# Substitutions in a minibinder against a bacterial peroxiredoxin

This site asks a binder to cover a mixed surface, where nonpolar side chains on helices and a strand lie among polar and charged groups that are costly to strip of water. The target is a peroxiredoxin from Pseudomonadota, and the binder is a 78-residue miniprotein.

Target sequence: MPTKLVVLLANTDPDRPIEVGAPLFQAAVAASMDCEVDVVLTGAPGILMKKGVAEALVLKADSGKTAYDFIKMAKKAGARFLLCAATADLHGLGPDDLIPECDGLAAVTEYVADLMDDNCRVLTF

Starting binder: SIVTDTVTARVDENEIFTIDIKSKDIKSAKKLAKLYKSAYEQAIEESDDPDFFAAFFKDNPEELEGEGNTLRIRQKLN

This is the structural model for those sequences.
């Protein structure tokens, strides 16, 4: 296994919980294998870091479980959640708008550095 | 280990999510498959709601298969 995995959510439809859940589960599995895991959110899926959004995406009718439960699962397993700074600006998100599981903002330069690191692998969704 | 391992992911026209993890040899790929299965179960069991996640993945199962030195993980997204 590489020592670091980046799970990039760039094209995921934030209104379809299974499309959000599957990548986050893979992040949780990788973290459970002692891999350093960053979940980086950009584009449309970046809105998932806003308070209220993921918790409103119900997975099963009447279950009470949501896309936010997958975020919590991956976070508990040890993944970090990073929101692209440009995406935060586009969605008008300040620090008080973000869920507590969001570990901060990422610059494009940090993402590019990870892409060029031989010990890092990137999965894009 | 040697940095020759690759990890690729794709979604095909049938909305099937596939991850291919290429190891340096067949033994490494089989070891990875065992570690992945353990980590899969651990992630569910250590979650805040193991029963929910177990049921969810019963409805959206992952299929694991080996092809030489490659571990393939497949899941239908819808």
């Amino acid at each position: 296994m590489p020592t670091k995995l980046v799970v990039l959510l760039a094209n995921t439809d934030p209104d379809r919980p299974i499309e959000v859940g599957a990548p986050l589960f893979q992040a949780a599995v990788a973290a459970s294998m002692d891999c350093e895991v960053d979940v980086v959110l950009t584009g449309a899926p970046g809105i998932l870091m806003k308070k209220g959004v993921a918790e409103a995406l119900v997975l099963k009718a009447d279950s009470g479980k949501t896309a936010y439960d997958f975020i919590k699962m991956a976070k508990k397993a040890g993944a970090r959640f990073l929101l692209c700074a440009a995406t935060a600006d586009l969605h008008g998100l300040g620090p008080d708008d973000l869920i507590p599981e969001c570990d901060g903002l990422a610059a494009v330069t940090e993402y590019v550095a990870d892409l060029m690191d031989d010990n890092c692998r990137v999965l894009t969704f | 280990s040697i940095v020759t391992d690759t990890v690729t992911a794709r979604v095909d026209e049938n909305e099937i999510f596939t991850i291919d993890i290429k190891s340096k040899d067949i033994k490494s790929a089989k070891k990875l498959a065992k570690l992945y299965k353990s980590a899969y179960e651990q992630a569910i069991e250590e979650s805040d709601d193991p029963d929910f996640f177990a049921a969810f993945f019963k409805d959206n199962p992952e299929e694991l298969e080996g092809e030489g030195n490659t571990l393939r993980i497949r899941q239908k997204l819808n």

None of these binders has been made or assayed; all structures and binding effects are predictions. Each variant is built from the reference, the best design so far, and compared with it.

## 1. V11I

Binder Val11, on the first strand, has no lasting contact with the target. Our calculations indicate that V11I favors complex formation. Ile11 rests against target Glu19, although binder Glu62 loses its hydrogen bond to target Gln26. The extra carbon probably supplies reach that valine lacks. This variant becomes the reference.

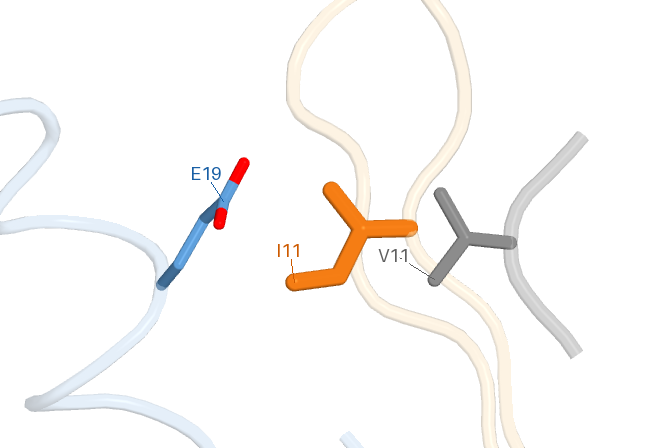
V11I beside target Glu19, with the old side chain in gray, the new one in orange and the target residue in blue. Each close-up shows one of several predicted models, with close polar atoms joined by dashes; a bond that most other predictions lack is treated as absent in the text.

## 2. I2V

Binder Ile2, in the N-terminal loop, grazes target Met1 and Pro2. The binder with I2V is predicted to be a hit comparable to the reference. Val2 brushes only Met1, suggesting that the deleted carbon contributes little. Ile2 stays.

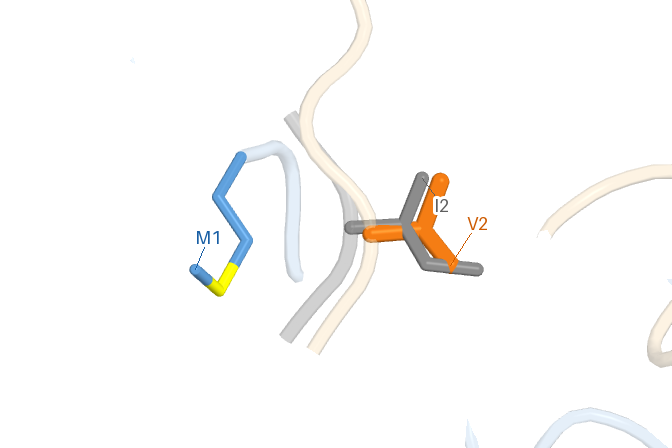
I2V beside target Met1.

## 3. T8S and Y36K

Binder Thr8, on the first strand, skims target Leu123. Binder Tyr36, on the first helix, hydrogen-bonds to target Gln26 and lies against Val29. The variant is expected to bind less tightly than the reference. Ser8 behaves much like threonine, while Lys36 keeps the hydrogen bond but loses Val29. The missing ring is a plausible cause, though the two substitutions are not separated. Neither is kept.

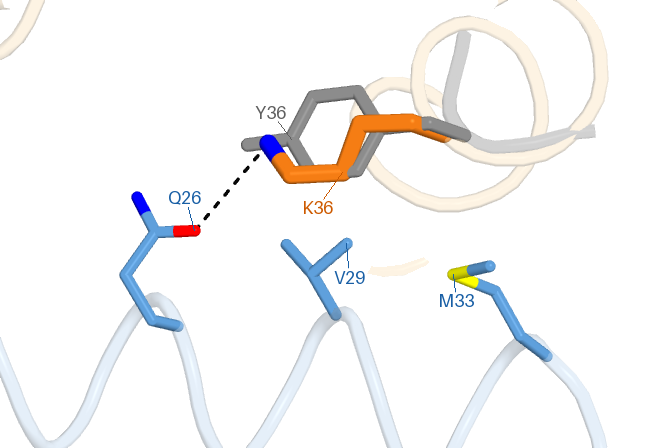
Y36K with target Gln26, Val29 and Met33.

## 4. F53W

Binder Phe53, on the second helix, sits against target Asp69, Phe70 and Met73. The calculations indicate that F53W strongly favors complex formation. Trp53 retains those partners and adds target Leu59, so the larger indole probably fills this mostly nonpolar patch better. Elsewhere, binder Glu62 regains target Gln26 and meets Phe25, while binder Phe52 leaves target Phe70. Trp53 is carried forward.

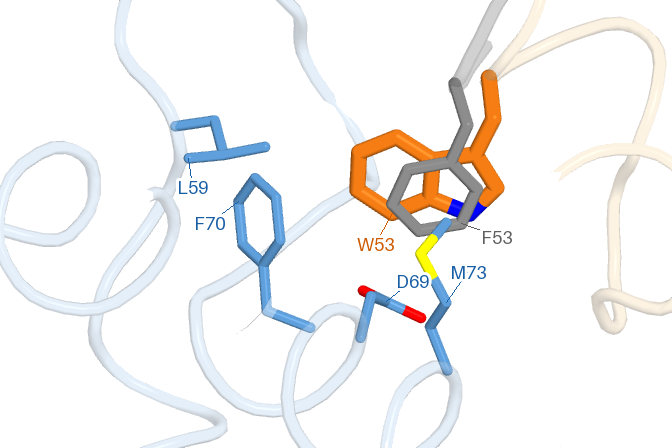
F53W among target Leu59, Asp69, Phe70 and Met73.

## 5. D48Y

Binder Asp48, in the loop between the helices, forms a salt bridge with target Lys76. With D48Y, the binder is predicted to be a far weaker hit. The model cannot place it reliably, so its new contacts are unknown. Neutral tyrosine cannot preserve the charge pair, which may explain the drop. Asp48 stays.

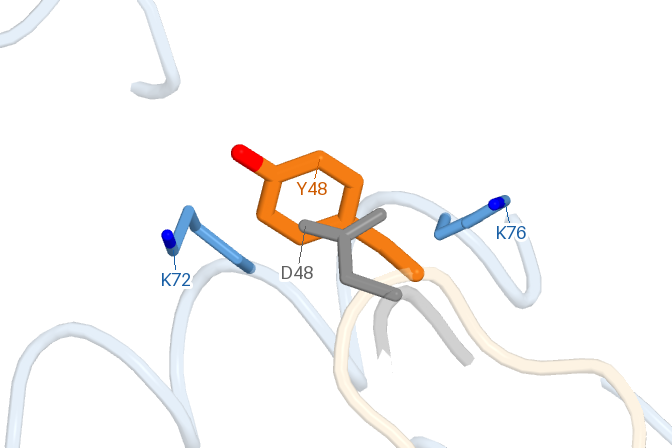
D48Y superimposed on the reference pose, with target Lys72 and Lys76.

## 6. T8V and Y40V

Binder Thr8 lightly touches target Leu123, and binder Tyr40, on the first helix, leans on target Phe25. This variant is expected to bind less tightly. Val8 has no persistent partner, and Val40 meets target Val29 instead of Phe25. Binder Ala43, Ile44 and Ser47 also lose contacts. Removing the ring may loosen this whole stretch, but T8V could contribute. Both are dropped.

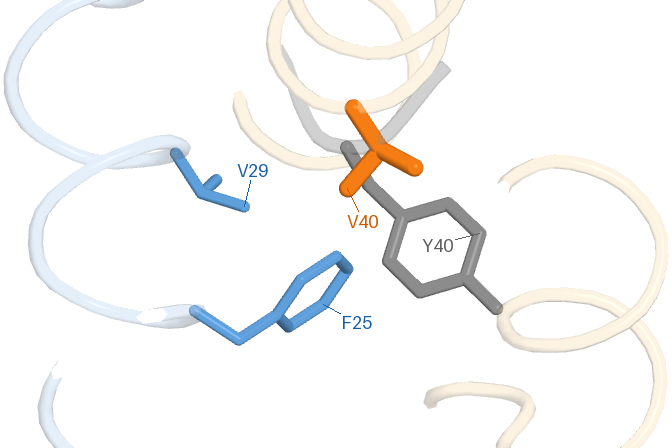
Y40V with target Phe25 and Val29.

## 7. A43Q

Binder Ala43, on the first helix, nestles against target Ala28 and Val29. Our calculations indicate that A43Q disfavors complex formation. Gln43 additionally reaches target Phe25, but binder Ala39 and Gln42 lose their packing against target Ser32. A long polar side chain probably fits poorly in this nonpolar space. The reference is unchanged.

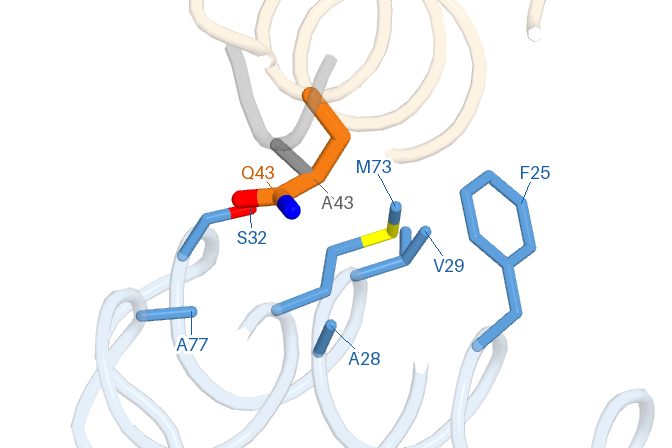
A43Q with surrounding target residues, including Phe25, Ala28, Val29 and Ser32.

## 8. I44V

Binder Ile44, on the first helix, contacts target Phe25. The binder with I44V is a weaker predicted hit. Val44 only grazes target Met73, and the pose shifts: binder Tyr40 and Ala43 lose their packing as the binder strands gain contacts with target Ile18 and Glu19. Isoleucine's extra carbon seems to help seat the helix, and Ile44 stays.

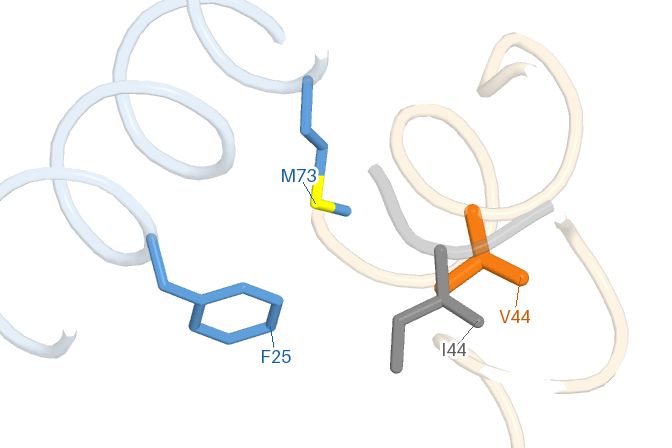
I44V with target Phe25 and Met73.

## 9. I19R and L32V

Binder Ile19, on the second strand, lies against target Gln26, while binder Leu32, on the first helix, brushes target Met33. The variant is expected to bind far less tightly. No dependable arrangement of the complex emerges, so contacts cannot explain the result. Burying arginine's charge may be costly, but neither substitution is tried alone. Both are discarded.

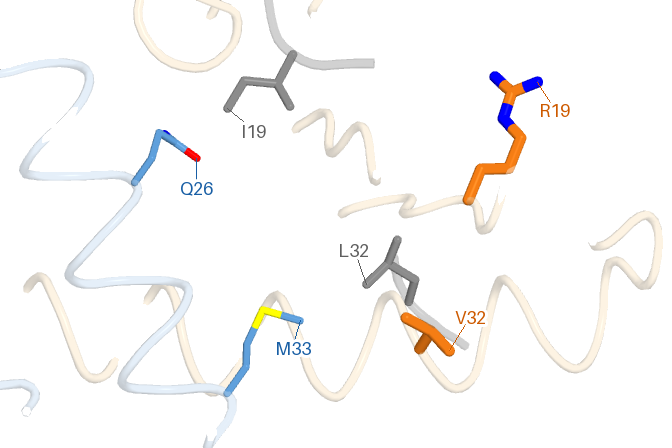
I19R and L32V superimposed on the reference pose, with target Gln26 and Met33.

## 10. A43M and F57Y

Binder Ala43 touches target Ala28 and Val29, and binder Phe57, on the second helix, meets target Phe25. The calculations indicate that this pair strongly disfavors complex formation. Met43 adds a contact with Phe25, which binder Ile44 loses, and Tyr57 has no stable partner. Crowding by methionine or poor accommodation of the new hydroxyl could be responsible. Neither is kept.

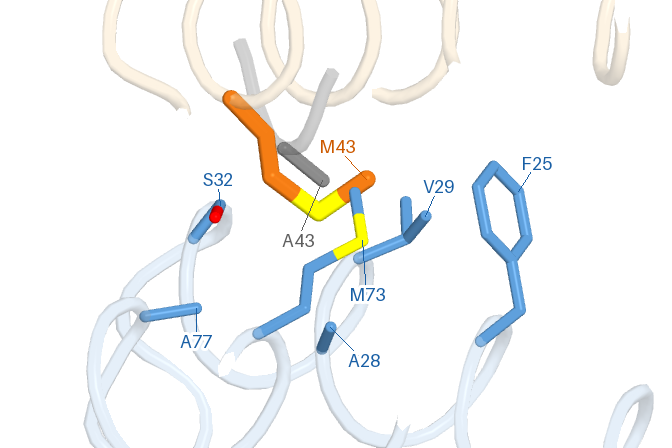
A43M with surrounding target residues, including Phe25, Ala28, Val29 and Met73.

## 11. T4I

Binder Thr4, in the N-terminal loop, makes a backbone hydrogen bond with target Arg121. With T4I, the binder is predicted to be a stronger hit. Ile4 preserves that bond and settles against target Pro2, whose nonpolar ring probably suits isoleucine better than threonine. Binder Ile11 also gains target Phe125, although binder Glu46 loses a backbone hydrogen bond to target Lys76. Ile4 joins the reference.

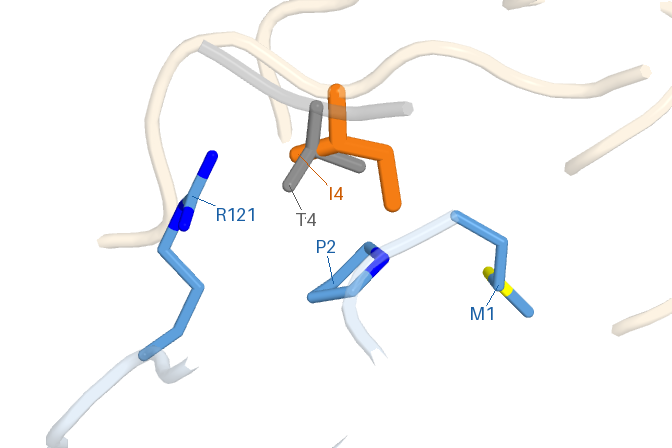
T4I with target Met1, Pro2 and Arg121.

## 12. A43V

Binder Ala43 presents its methyl group to target Ala28 and Val29. The A43V variant is expected to bind about as well as the reference. Val43 adds target Phe25 and Met73, but binder Ile44 loses Phe25 and binder Ala39 loses Val29. The gains and losses may cancel. The reference keeps alanine.

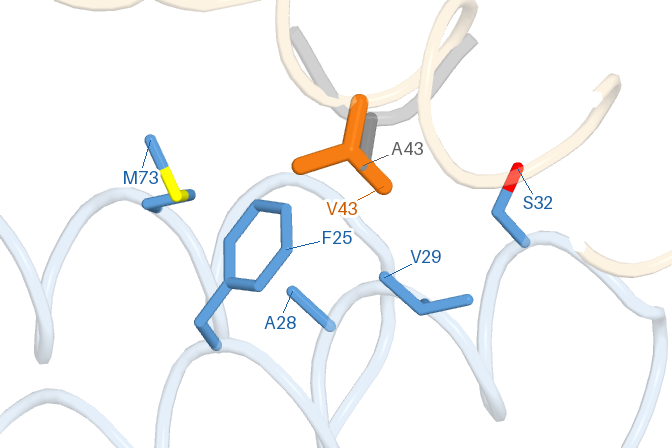
A43V among target Phe25, Ala28, Val29, Ser32 and Met73.

## 13. E62G

Binder Glu62, in the loop after the second helix, rests on target Phe25 and hydrogen-bonds to Gln26. Our calculations indicate that E62G disfavors complex formation. Glycine makes neither contact, and binder Asp5 loses its backbone hydrogen bond to target Arg121. The missing side chain and a more flexible loop are both plausible causes. Glu62 stays.

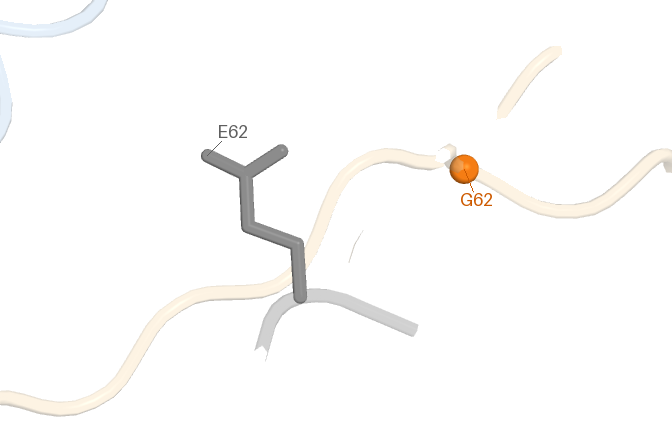
E62G, with the reference binder superimposed on the variant's pose.

## 14. V7L

Binder Val7, on the first strand, fits against target Arg121 and Leu123. The binder with V7L is a much weaker predicted hit. Leu7 retains only Leu123, and the backbone hydrogen bond between binder Asp5 and target Arg121 disappears. Compact, β-branched valine suits a strand, whereas the longer leucine may push the chains apart. Val7 stays.

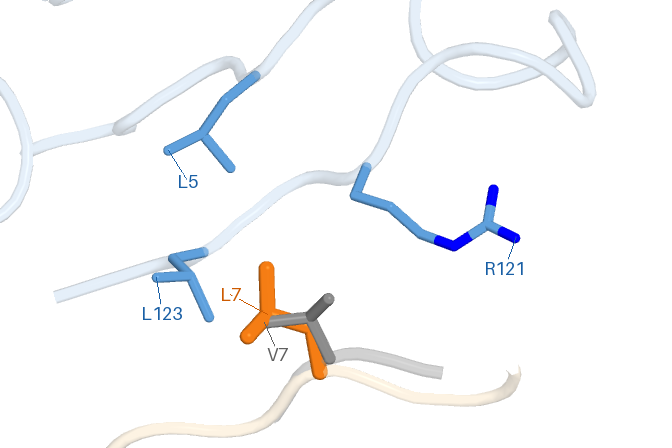
V7L with target Leu5, Arg121 and Leu123.

## 15. A9G and A43V

Binder Ala9, on the first strand, contacts target Leu123 and Phe125, while binder Ala43 contacts target Ala28 and Val29. This variant is expected to bind more tightly than the reference. Gly9 only skims target Leu123, Thr124 and Phe125. Val43 again adds target Phe25 and Met73, and binder Gln42 hydrogen-bonds to target Ser32.

Because A43V alone is about neutral on the same reference, the gain appears to require Gly9, by itself or together with Val43. The contacts do not show why. Both substitutions are carried forward.

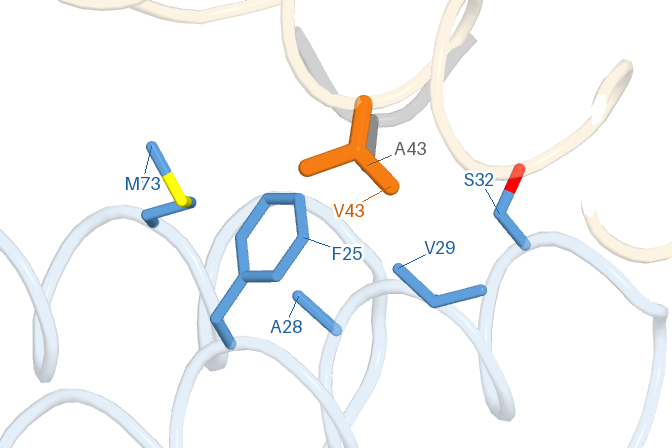
A43V in the double variant, with target Phe25, Ala28, Val29, Ser32 and Met73.

## 16. Q42K

Binder Gln42, on the first helix, hydrogen-bonds to target Ser32. The calculations indicate that Q42K is roughly neutral toward complex formation. Lys42 scarcely reaches Ser32, while binder Ala39 recovers target Val29. The hydrogen bond may be worth little, or the regained packing may offset its loss. Gln42 stays.

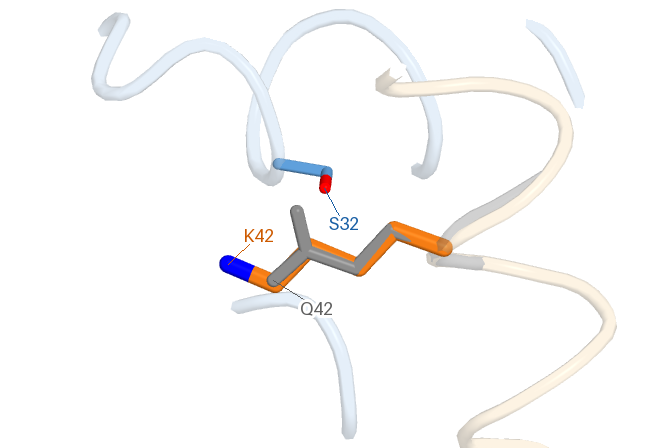
Q42K beside target Ser32.

## The final design and what the target favors

The best design is variant 15, which carries T4I, A9G, V11I, A43V and F53W. It is predicted to bind far better than the starting binder, and its interface is modelled with confidence.

Final binder: SIVIDTVTGRIDENEIFTIDIKSKDIKSAKKLAKLYKSAYEQVIEESDDPDFWAAFFKDNPEELEGEGNTLRIRQKLN

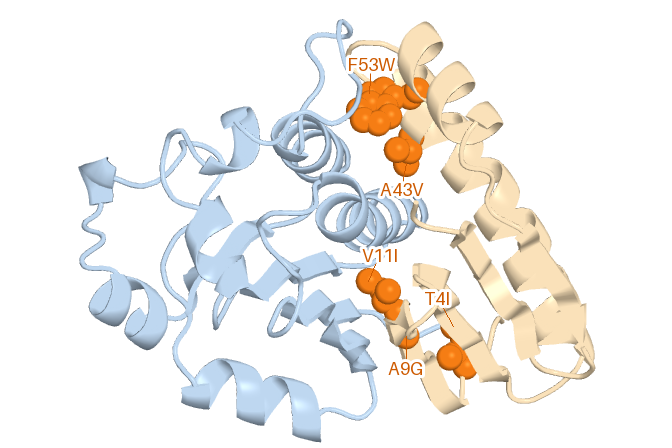
The final complex, with the target in pale blue, the binder in pale orange and side chains that differ from the start as orange spheres.

Against the target's helices, the predictions favor broad aromatic and aliphatic cover. Binder Trp53 gives the largest predicted gain, spanning target Leu59, Asp69, Phe70 and Met73. Binder Tyr40, Ile44 and Phe57 gather around target Phe25, and binder Tyr36 covers target Val29, although these three aromatics are only varied alongside other substitutions. Binder position 43 suits a small nonpolar residue, alanine or valine.

Along the binder's first strand and the loop before it, the preferred side chains are closely matched in size: isoleucine at 4 and 11, valine at 7, and glycine at 9 when Val43 is present. The models also favor keeping binder Asp48 paired with target Lys76, and binder Glu62 with target Gln26. Binder positions 2 and 42 tolerate the substitutions tried. The predictions argue against removing those two acidic side chains, shortening Ile44, lengthening Val7 or placing a long polar side chain at position 43.